Client: What is the target, and where does the binder sit on it?

Consultant: The target is cobalamin adenosyltransferase from Hyphomicrobiales. The modelled site runs along its C-terminal helix and a neighbouring strand, reaching nearby loops and helices. All structures and binding changes here are computed, and none has been checked by measurement.

Client: The target sequence is: MIETSMSQATALNVPCSIAVIGPDGYLLSFERQDGAMTGSVELAINKAFTAQIFNNGTDRLSVLAQPGAELFGIQHSHNGRVVVFGGGIPIQFQGQVIGAIGVSGGTVAEDVAIAETGAGILTERLVSCGA

The starting nanobody, numbered sequentially along its chain, is: EVQLLESGGGEVQPGGSLRLSCAASGFTLGYSPMSWYRQAPGKQREWVSTIFPSGKTEYAESVKGRFTISRDNAKNTLYLQMSSLRAEDTAVYYCAKEGHYYSLELDDEEAIGYWGQGTLVTVKP

In silico complex, binder last:
Amino acid sequence: MIETSMSQATALNVPCSIAVIGPDGYLLSFERQDGAMTGSVELAINKAFTAQIFNNGTDRLSVLAQPGAELFGIQHSHNGRVVVFGGGIPIQFQGQVIGAIGVSGGTVAEDVAIAETGAGILTERLVSCGA
Amino acid sequence: EVQLLESGGGEVQPGGSLRLSCAASGFTLGYSPMSWYRQAPGKQREWVSTIFPSGKTEYAESVKGRFTISRDNAKNTLYLQMSSLRAEDTAVYYCAKEGHYYSLELDDEEAIGYWGQGTLVTVKP
Repeated sequence: MIETSMSQATALNVPCSIAVIGPDGYLLSFERQDGAMTGSVELAINKAFTAQIFNNGTDRLSVLAQPGAELFGIQHSHNGRVVVFGGGIPIQFQGQVIGAIGVSGGTVAEDVAIAETGAGILTERLVSCGA
Repeated sequence: EVQLLESGGGEVQPGGSLRLSCAASGFTLGYSPMSWYRQAPGKQREWVSTIFPSGKTEYAESVKGRFTISRDNAKNTLYLQMSSLRAEDTAVYYCAKEGHYYSLELDDEEAIGYWGQGTLVTVKP
């Protein structure tokens, strides 16, 4: 399941780290591509963590976290693990977050595109398995 | 930014055919589940069909055997081929992409983060 998400990220030719977090908040899968910067490792994990615990894309959370917005300062919560820029996407079933994917290593736009590709493929696989 | 632009709607006789198109920009369509929804006058918007990255397709029961979802990844375009049209198919048809979250439920409209403006299909009585 996770291997397919990594294959699509590799096809996009952006060296990145990819993390998948399960329904209980634990890391289920992680992969770092050759050439992905060291900072991408923790960022990918924390993007997946943030998306799962807030049931929100980290790019959408960014809007709420701007100076003057209601959630300004949220990045300091959970010992600084909350990431307020794109690349984290939650996966839902029956209104509950069952997992999340996080990607870091490219531009924010590239990270979002890779995370959406991984989320789409993972979602297709889960729909097929749980039918 | 993600943009979706539908076209191909119009008036048609019962039993007729139409092909709807949705030109996508700002993302690679072939890597995303893509859906069609429709909204008839006075009714809630309903899911019609989804195509997945693998090319696997799913359809609402009311359109199975009559509608075919497809795509052209080179043109970044989604299609809905509609055949054997009936009066109850009259609706505004929307191209849709998930963006708020990704859902295991095919008809989870709340997961849709991006909609086109819609194209009207009218099946004359």

What happens to binding if we go with E105L?

Consultant: It is predicted to weaken. Glu105, in the binder's CDR3, lies against the target's Phe93 and Gln94 and hydrogen-bonds to the Gln94 backbone. Leucine's side chain cannot form that bond; it finds no stable contact, and the binder shifts. The starting design remains the parent sequence, the best so far, on which each variant is built.

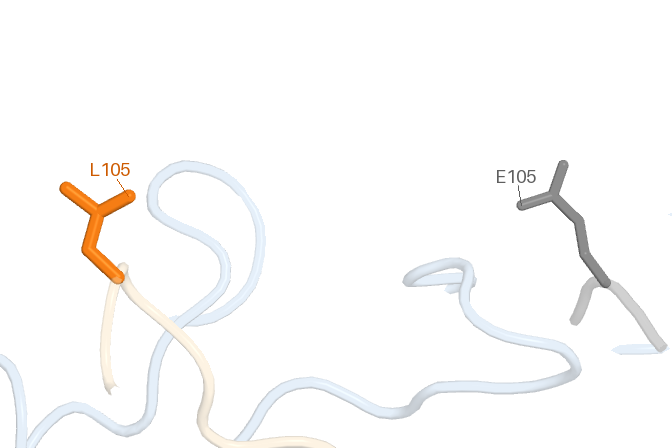
E105L, with the old binder overlaid on the new pose, the old side chain gray and the new orange; target residues, blue in other close-ups, are too distant to appear. These views use one predicted model apiece and draw its polar contacts as dashes; the text counts only contacts that most of the models share.

Client: Does F52K with Y102M strengthen how the binder holds onto the target?

Consultant: No, predicted binding gets much weaker. In the parent sequence, Phe52 of CDR2 rests on target Glu124. Tyr102 of CDR3 nestles against the target's Ile89, Glu116, Ala119 and Gly120, pairing its backbone with those of Pro90 and Gln92. The variant cannot be placed reliably, and either lost ring could be responsible.

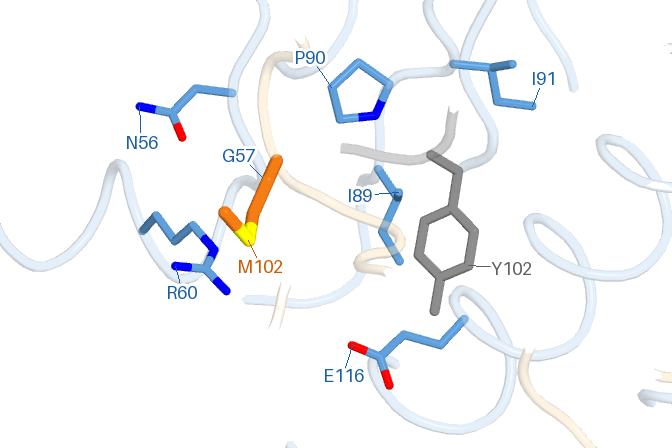
Y102M, with the variant overlaid on the earlier pose, near target residues including Ile89, Pro90 and Glu116.

Client: Say we engineer Y102W into the binder. Gain, loss, or no real change?

Consultant: A large predicted loss, with no dependable binding position. Tryptophan is still aromatic, but its larger ring system may not fit where tyrosine lies between the target's strand and helix.

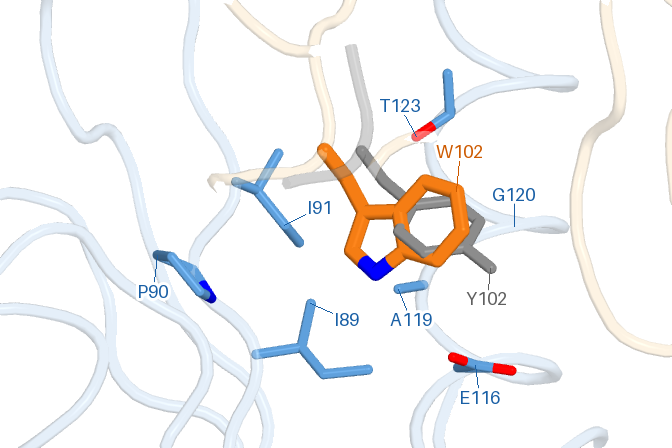
Y102W among target residues including Ile89, Glu116, Ala119 and Gly120.

Client: What happens with P53T and L104F together?

Consultant: Predicted binding is roughly unchanged, so the parent sequence stays. Thr53 in CDR2 keeps proline's contact with target Ile121, but the binder sits differently. Leu104 in CDR3 pairs its backbone with target Gln92 and touches Phe93, Ile98, Thr123, Leu126 and Val127, whereas Phe104 makes a backbone hydrogen bond to target Arg60. Similar outcomes can hide different interfaces.

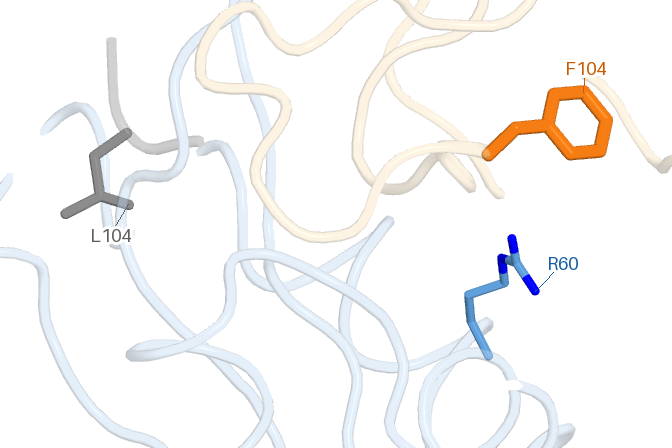
L104F beside target Arg60, with the old binder overlaid on the new pose.

Client: Does Y31R strengthen the hold?

Consultant: No, binding is expected to weaken. Tyr31 in CDR1 leans on the target's Gln8 and Thr117, while arginine only grazes Thr117 and Gly120 in an altered pose. A flexible, charged chain may cover this uncharged patch less well.

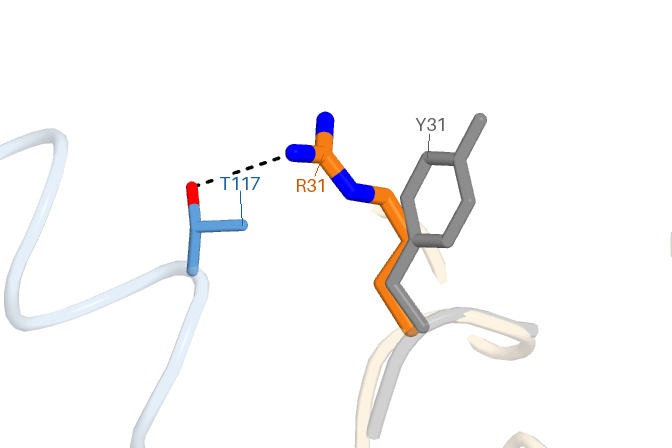
Y31R beside target Thr117, with the old binder overlaid on the new pose.

Client: Say we introduce S54N. Gain, loss, or no real change?

Consultant: A large computed loss. Ser54 in CDR2 hydrogen-bonds to target Glu124 through both backbone and side chain, and the asparagine variant has no convincing pose. This parent sequence may depend on that bonding geometry, though another background need not.

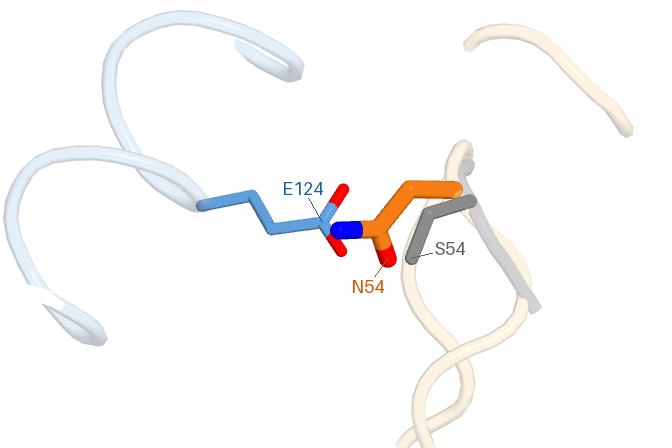
S54N beside target Glu124, with the variant overlaid on the earlier pose.

Client: What happens if we go with S54H and S103N?

Consultant: Predicted binding gets weaker, and the placement is again uncertain. The serine hydroxyl that bonds to target Glu124 is gone, along with Ser103 in CDR3, which only brushes target Gln92 and Thr123. Their effects cannot be separated.

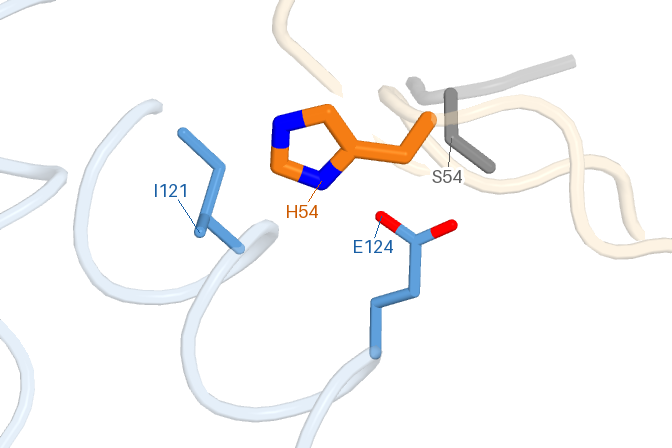
S54H with target Ile121 and Glu124.

Client: Does S54R with K97S tighten binding?

Consultant: No, it is modelled as far weaker, with no reliable pose. Besides replacing Ser54, this removes the salt bridge between Lys97 in CDR3 and target Glu116. Either mutation could contribute.

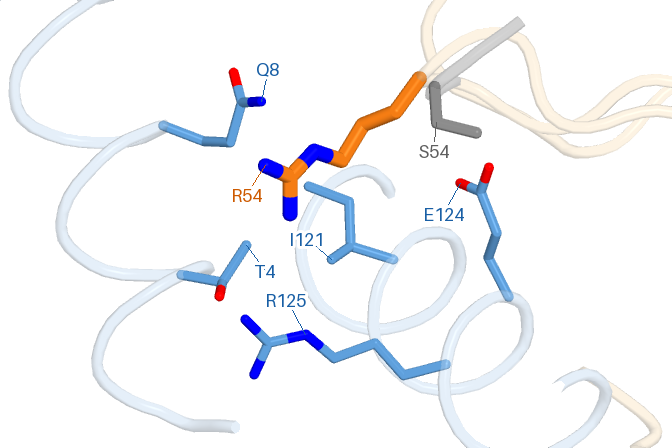
S54R with target residues including Ile121, Glu124 and Arg125.

Client: Say we combine Y31F and Y102H. Gain, loss, or no real change?

Consultant: No real change is predicted, although the binder moves. Phe31 skims target Gly120 and Ile121 instead of resting on Gln8 and Thr117. His102 gives up tyrosine's strand and helix contacts to lie against target Arg60. The new arrangement may compensate for those losses, but we keep the starting design.

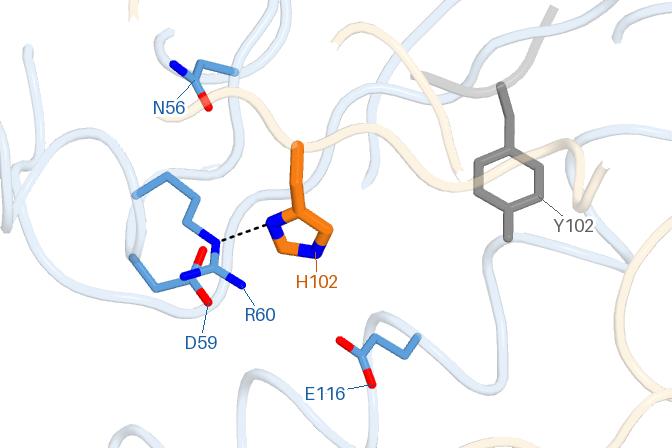
Y102H with target Asn56, Asp59, Arg60 and Glu116, the old binder overlaid on the new pose.

Client: What happens to binding with P33Q?

Consultant: It is predicted to improve greatly. Pro33 in CDR1 sits against target Gly120, while glutamine only brushes Gly120 and Thr123, so its own contacts don't explain the gain. Elsewhere, binder Tyr31 adds a backbone hydrogen bond to target Thr117, Phe52 reaches target Thr123, and Pro53 meets target Gly120, although Ser54 loses its backbone bond to Glu124. Replacing proline may let the loops settle against the helix. P33Q joins the parent sequence.

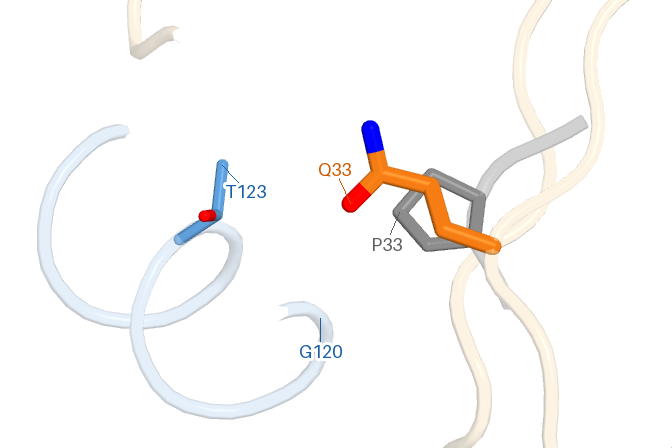
P33Q with target Gly120 and Thr123.

Client: Does E105T strengthen the hold of this new parent sequence?

Consultant: No, predicted binding falls sharply. Threonine hardly reaches target Phe93 and Gln94 and loses the bond to the Gln94 backbone. Together with the leucine variant, this suggests the position needs both length and a hydrogen-bonding tip.

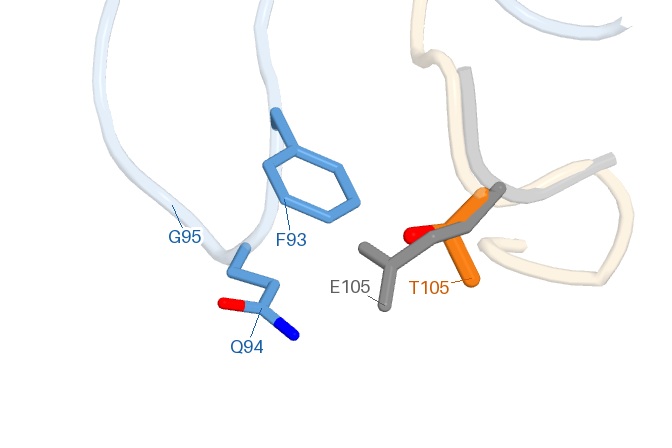
E105T with target Phe93, Gln94 and Gly95.

Client: Say we engineer in S54K and L104V. Gain, loss, or no real change?

Consultant: A predicted gain. Val104 keeps the backbone pairing with target Gln92 and the hydrophobic contacts with Phe93, Leu126 and Val127, but lets go of Ile98 and Thr123. Lys54 loses serine's bond to target Glu124 and sits near the target's Arg125, a like charge that would normally repel it. Binder Glu58 also comes to rest on target Val127. These contacts don't readily explain the gain, and neither mutation can be credited alone. Both carry forward.

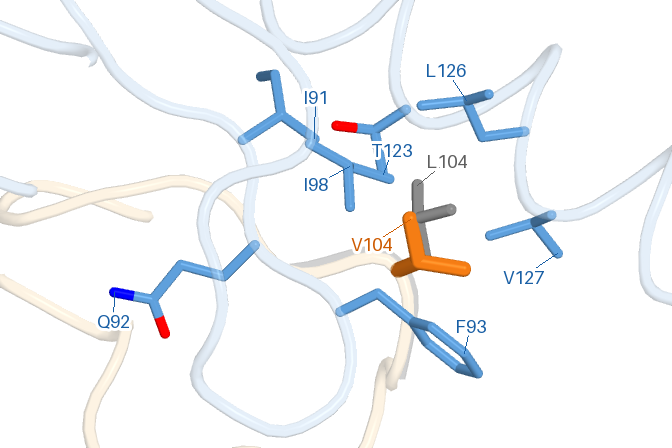
L104V among target residues including Gln92, Phe93, Leu126 and Val127.

Client: What happens if we go with L106I?

Consultant: Binding is expected to weaken. Leu106 in CDR3 presses on target Val127, which isoleucine scarcely meets, perhaps because it branches closer to the backbone. Binder Tyr102 also loses contact with target Ile91, while Lys56 gains a backbone bond to target Glu124. Leucine stays.

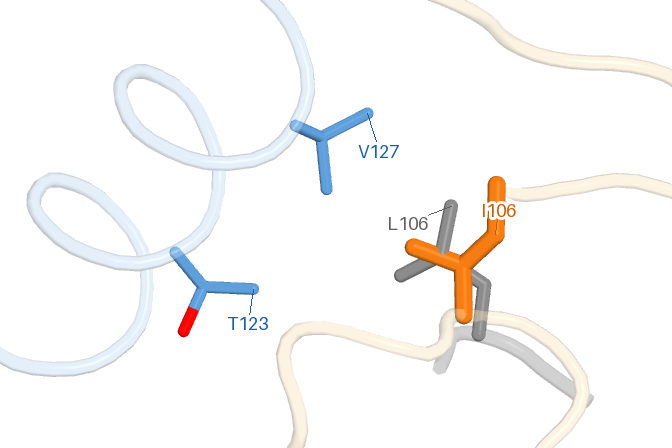
L106I with target Thr123 and Val127.

Client: Does E98P strengthen the binder's grip?

Consultant: Yes, it strengthens predicted binding. Glutamate and proline at this CDR3 position both just graze target Glu116, and binder Glu58 loses its contact with target Val127, so contacts offer no clear reason. Proline may stiffen the loop, or removing a negative charge near Glu116 may help. E98P enters the parent sequence.

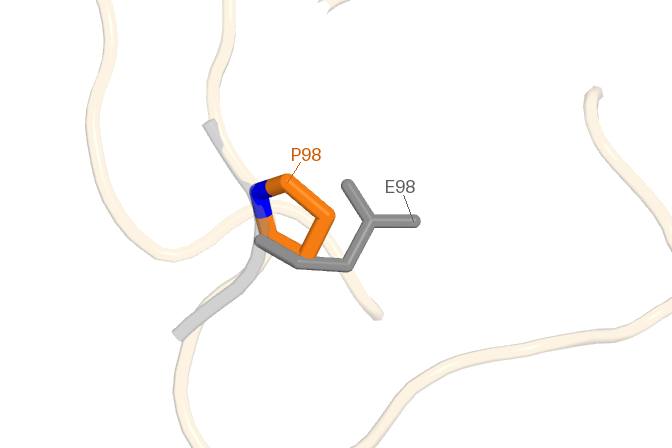
E98P, with no target residue near enough to be drawn.

Client: Say we put in P53S. Gain, loss, or no real change?

Consultant: A large predicted loss. Pro53 now fits against Thr117, Gly120 and Ile121 on the target helix. Serine makes only glancing contact with those and Glu124, and binder Tyr102 loses target Ile91. Glycine leaves a shallow hollow on a helix, which proline's nonpolar ring plausibly fills better than serine.

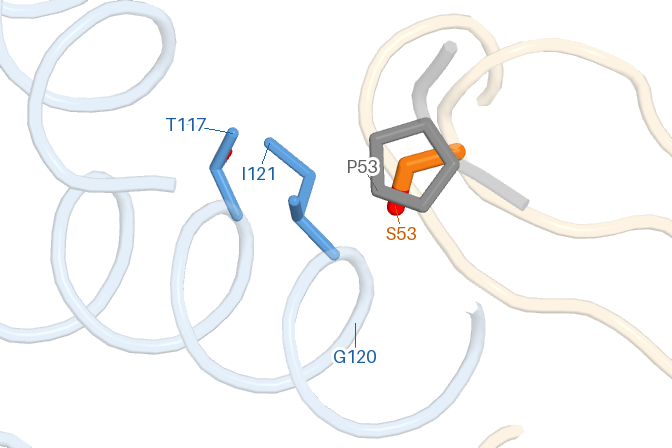
P53S with target Thr117, Gly120 and Ile121.

Client: What happens to binding with H100Q?

Consultant: Nothing much, by prediction. Both residues at this CDR3 position pair their backbone with target Gly57 and lie against Arg60. Glutamine lacks histidine's hydrogen bond to target Asp59, suggesting that bond adds little. The parent sequence keeps histidine.

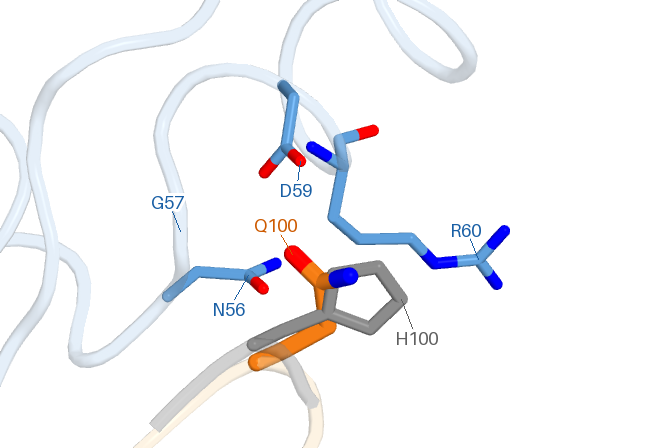
H100Q with target Asn56, Gly57, Asp59 and Arg60.

Client: Does F52L with P98Y strengthen the hold?

Consultant: No, computed binding gets much weaker. Leu52 retains phenylalanine's contact with target Glu124 but loses Thr123, while Tyr98, like proline, hardly meets target Glu116. Binder Lys54 trades its contact with target Ile121 for a backbone bond to Glu124. Less coverage of the helix, a looser CDR3, or both could be responsible.

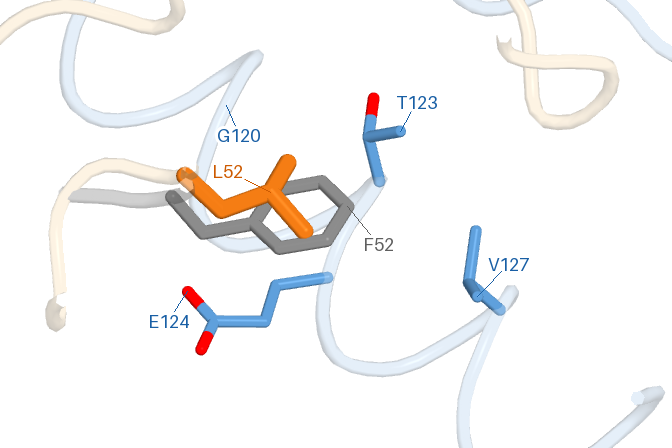
F52L with target Gly120, Thr123, Glu124 and Val127.

Client: Say we pair H100P with L106Q. Gain, loss, or no real change?

Consultant: No real change in predicted binding, so neither is kept. Pro100 preserves the contacts with target Gly57 and Arg60 but not Asp59, and Gln106 only brushes target Thr123 and Val127. Binder Lys54 and Lys56 gain backbone bonds to target Glu124, Lys56 touches target Ser128 without its former hydrogen bond, and Tyr102 loses target Ile91. The gains and losses may cancel.

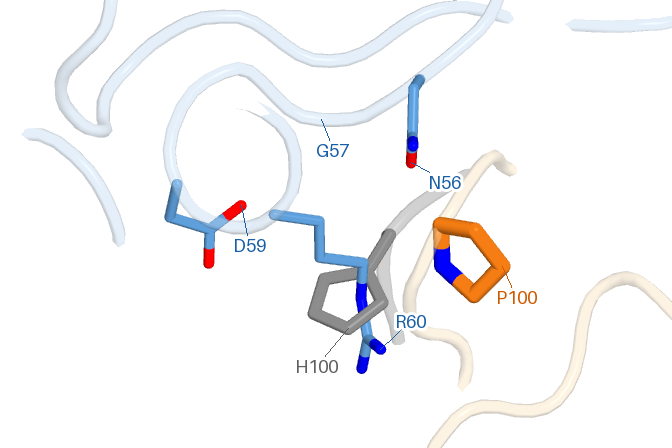
H100P with target Asn56, Gly57, Asp59 and Arg60.

Client: Which design comes out best overall?

Consultant: The one carrying P33Q, S54K, E98P and L104V. It is predicted to bind far better than the start, with a confidently modelled interface.

Its sequence is: EVQLLESGGGEVQPGGSLRLSCAASGFTLGYSQMSWYRQAPGKQREWVSTIFPKGKTEYAESVKGRFTISRDNAKNTLYLQMSSLRAEDTAVYYCAKPGHYYSVELDDEEAIGYWGQGTLVTVKP

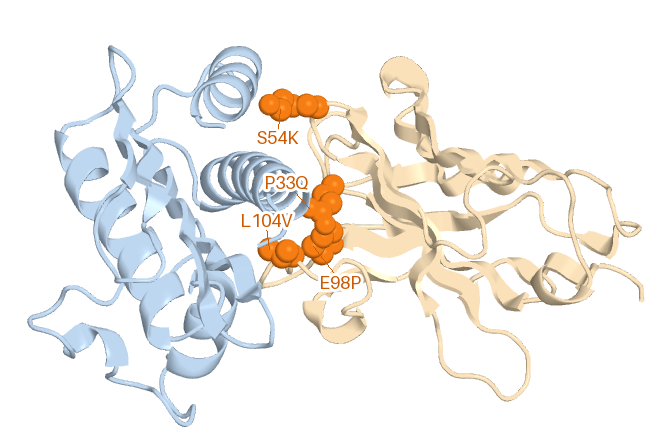
The whole final complex, with the target pale blue, the binder pale orange and the side chains that differ from the start as orange spheres.

Client: So what does this target want from a binder?

Consultant: The predictions favor a CDR3 that pairs its backbone with the target strand at Pro90 and Gln92. Along it, they favor tyrosine at 102 between strand and helix, a modest aliphatic residue at 104 against target Phe93, Leu126 and Val127, glutamate at 105 to reach the target's Gln94 backbone, and leucine at 106 against target Val127. Binder Lys97 supplies a salt bridge to target Glu116, while position 100 tolerates side chains that preserve its backbone bond and its contact with target Arg60.

Against the helix, they favor the rings of binder Tyr31, Phe52 and Pro53, with Lys56 bonding to target Ser128. Glutamine at 33 and proline at 98 are preferred despite little direct contact, and lysine at 54 is supported only alongside Val104.

They disfavor tryptophan at 102, leucine or threonine at 105, isoleucine at 106, arginine at 31, serine at 53 and, in the starting background, asparagine at 54. Replacing Phe52 or Lys97 also looks risky, though that evidence comes only from paired mutations.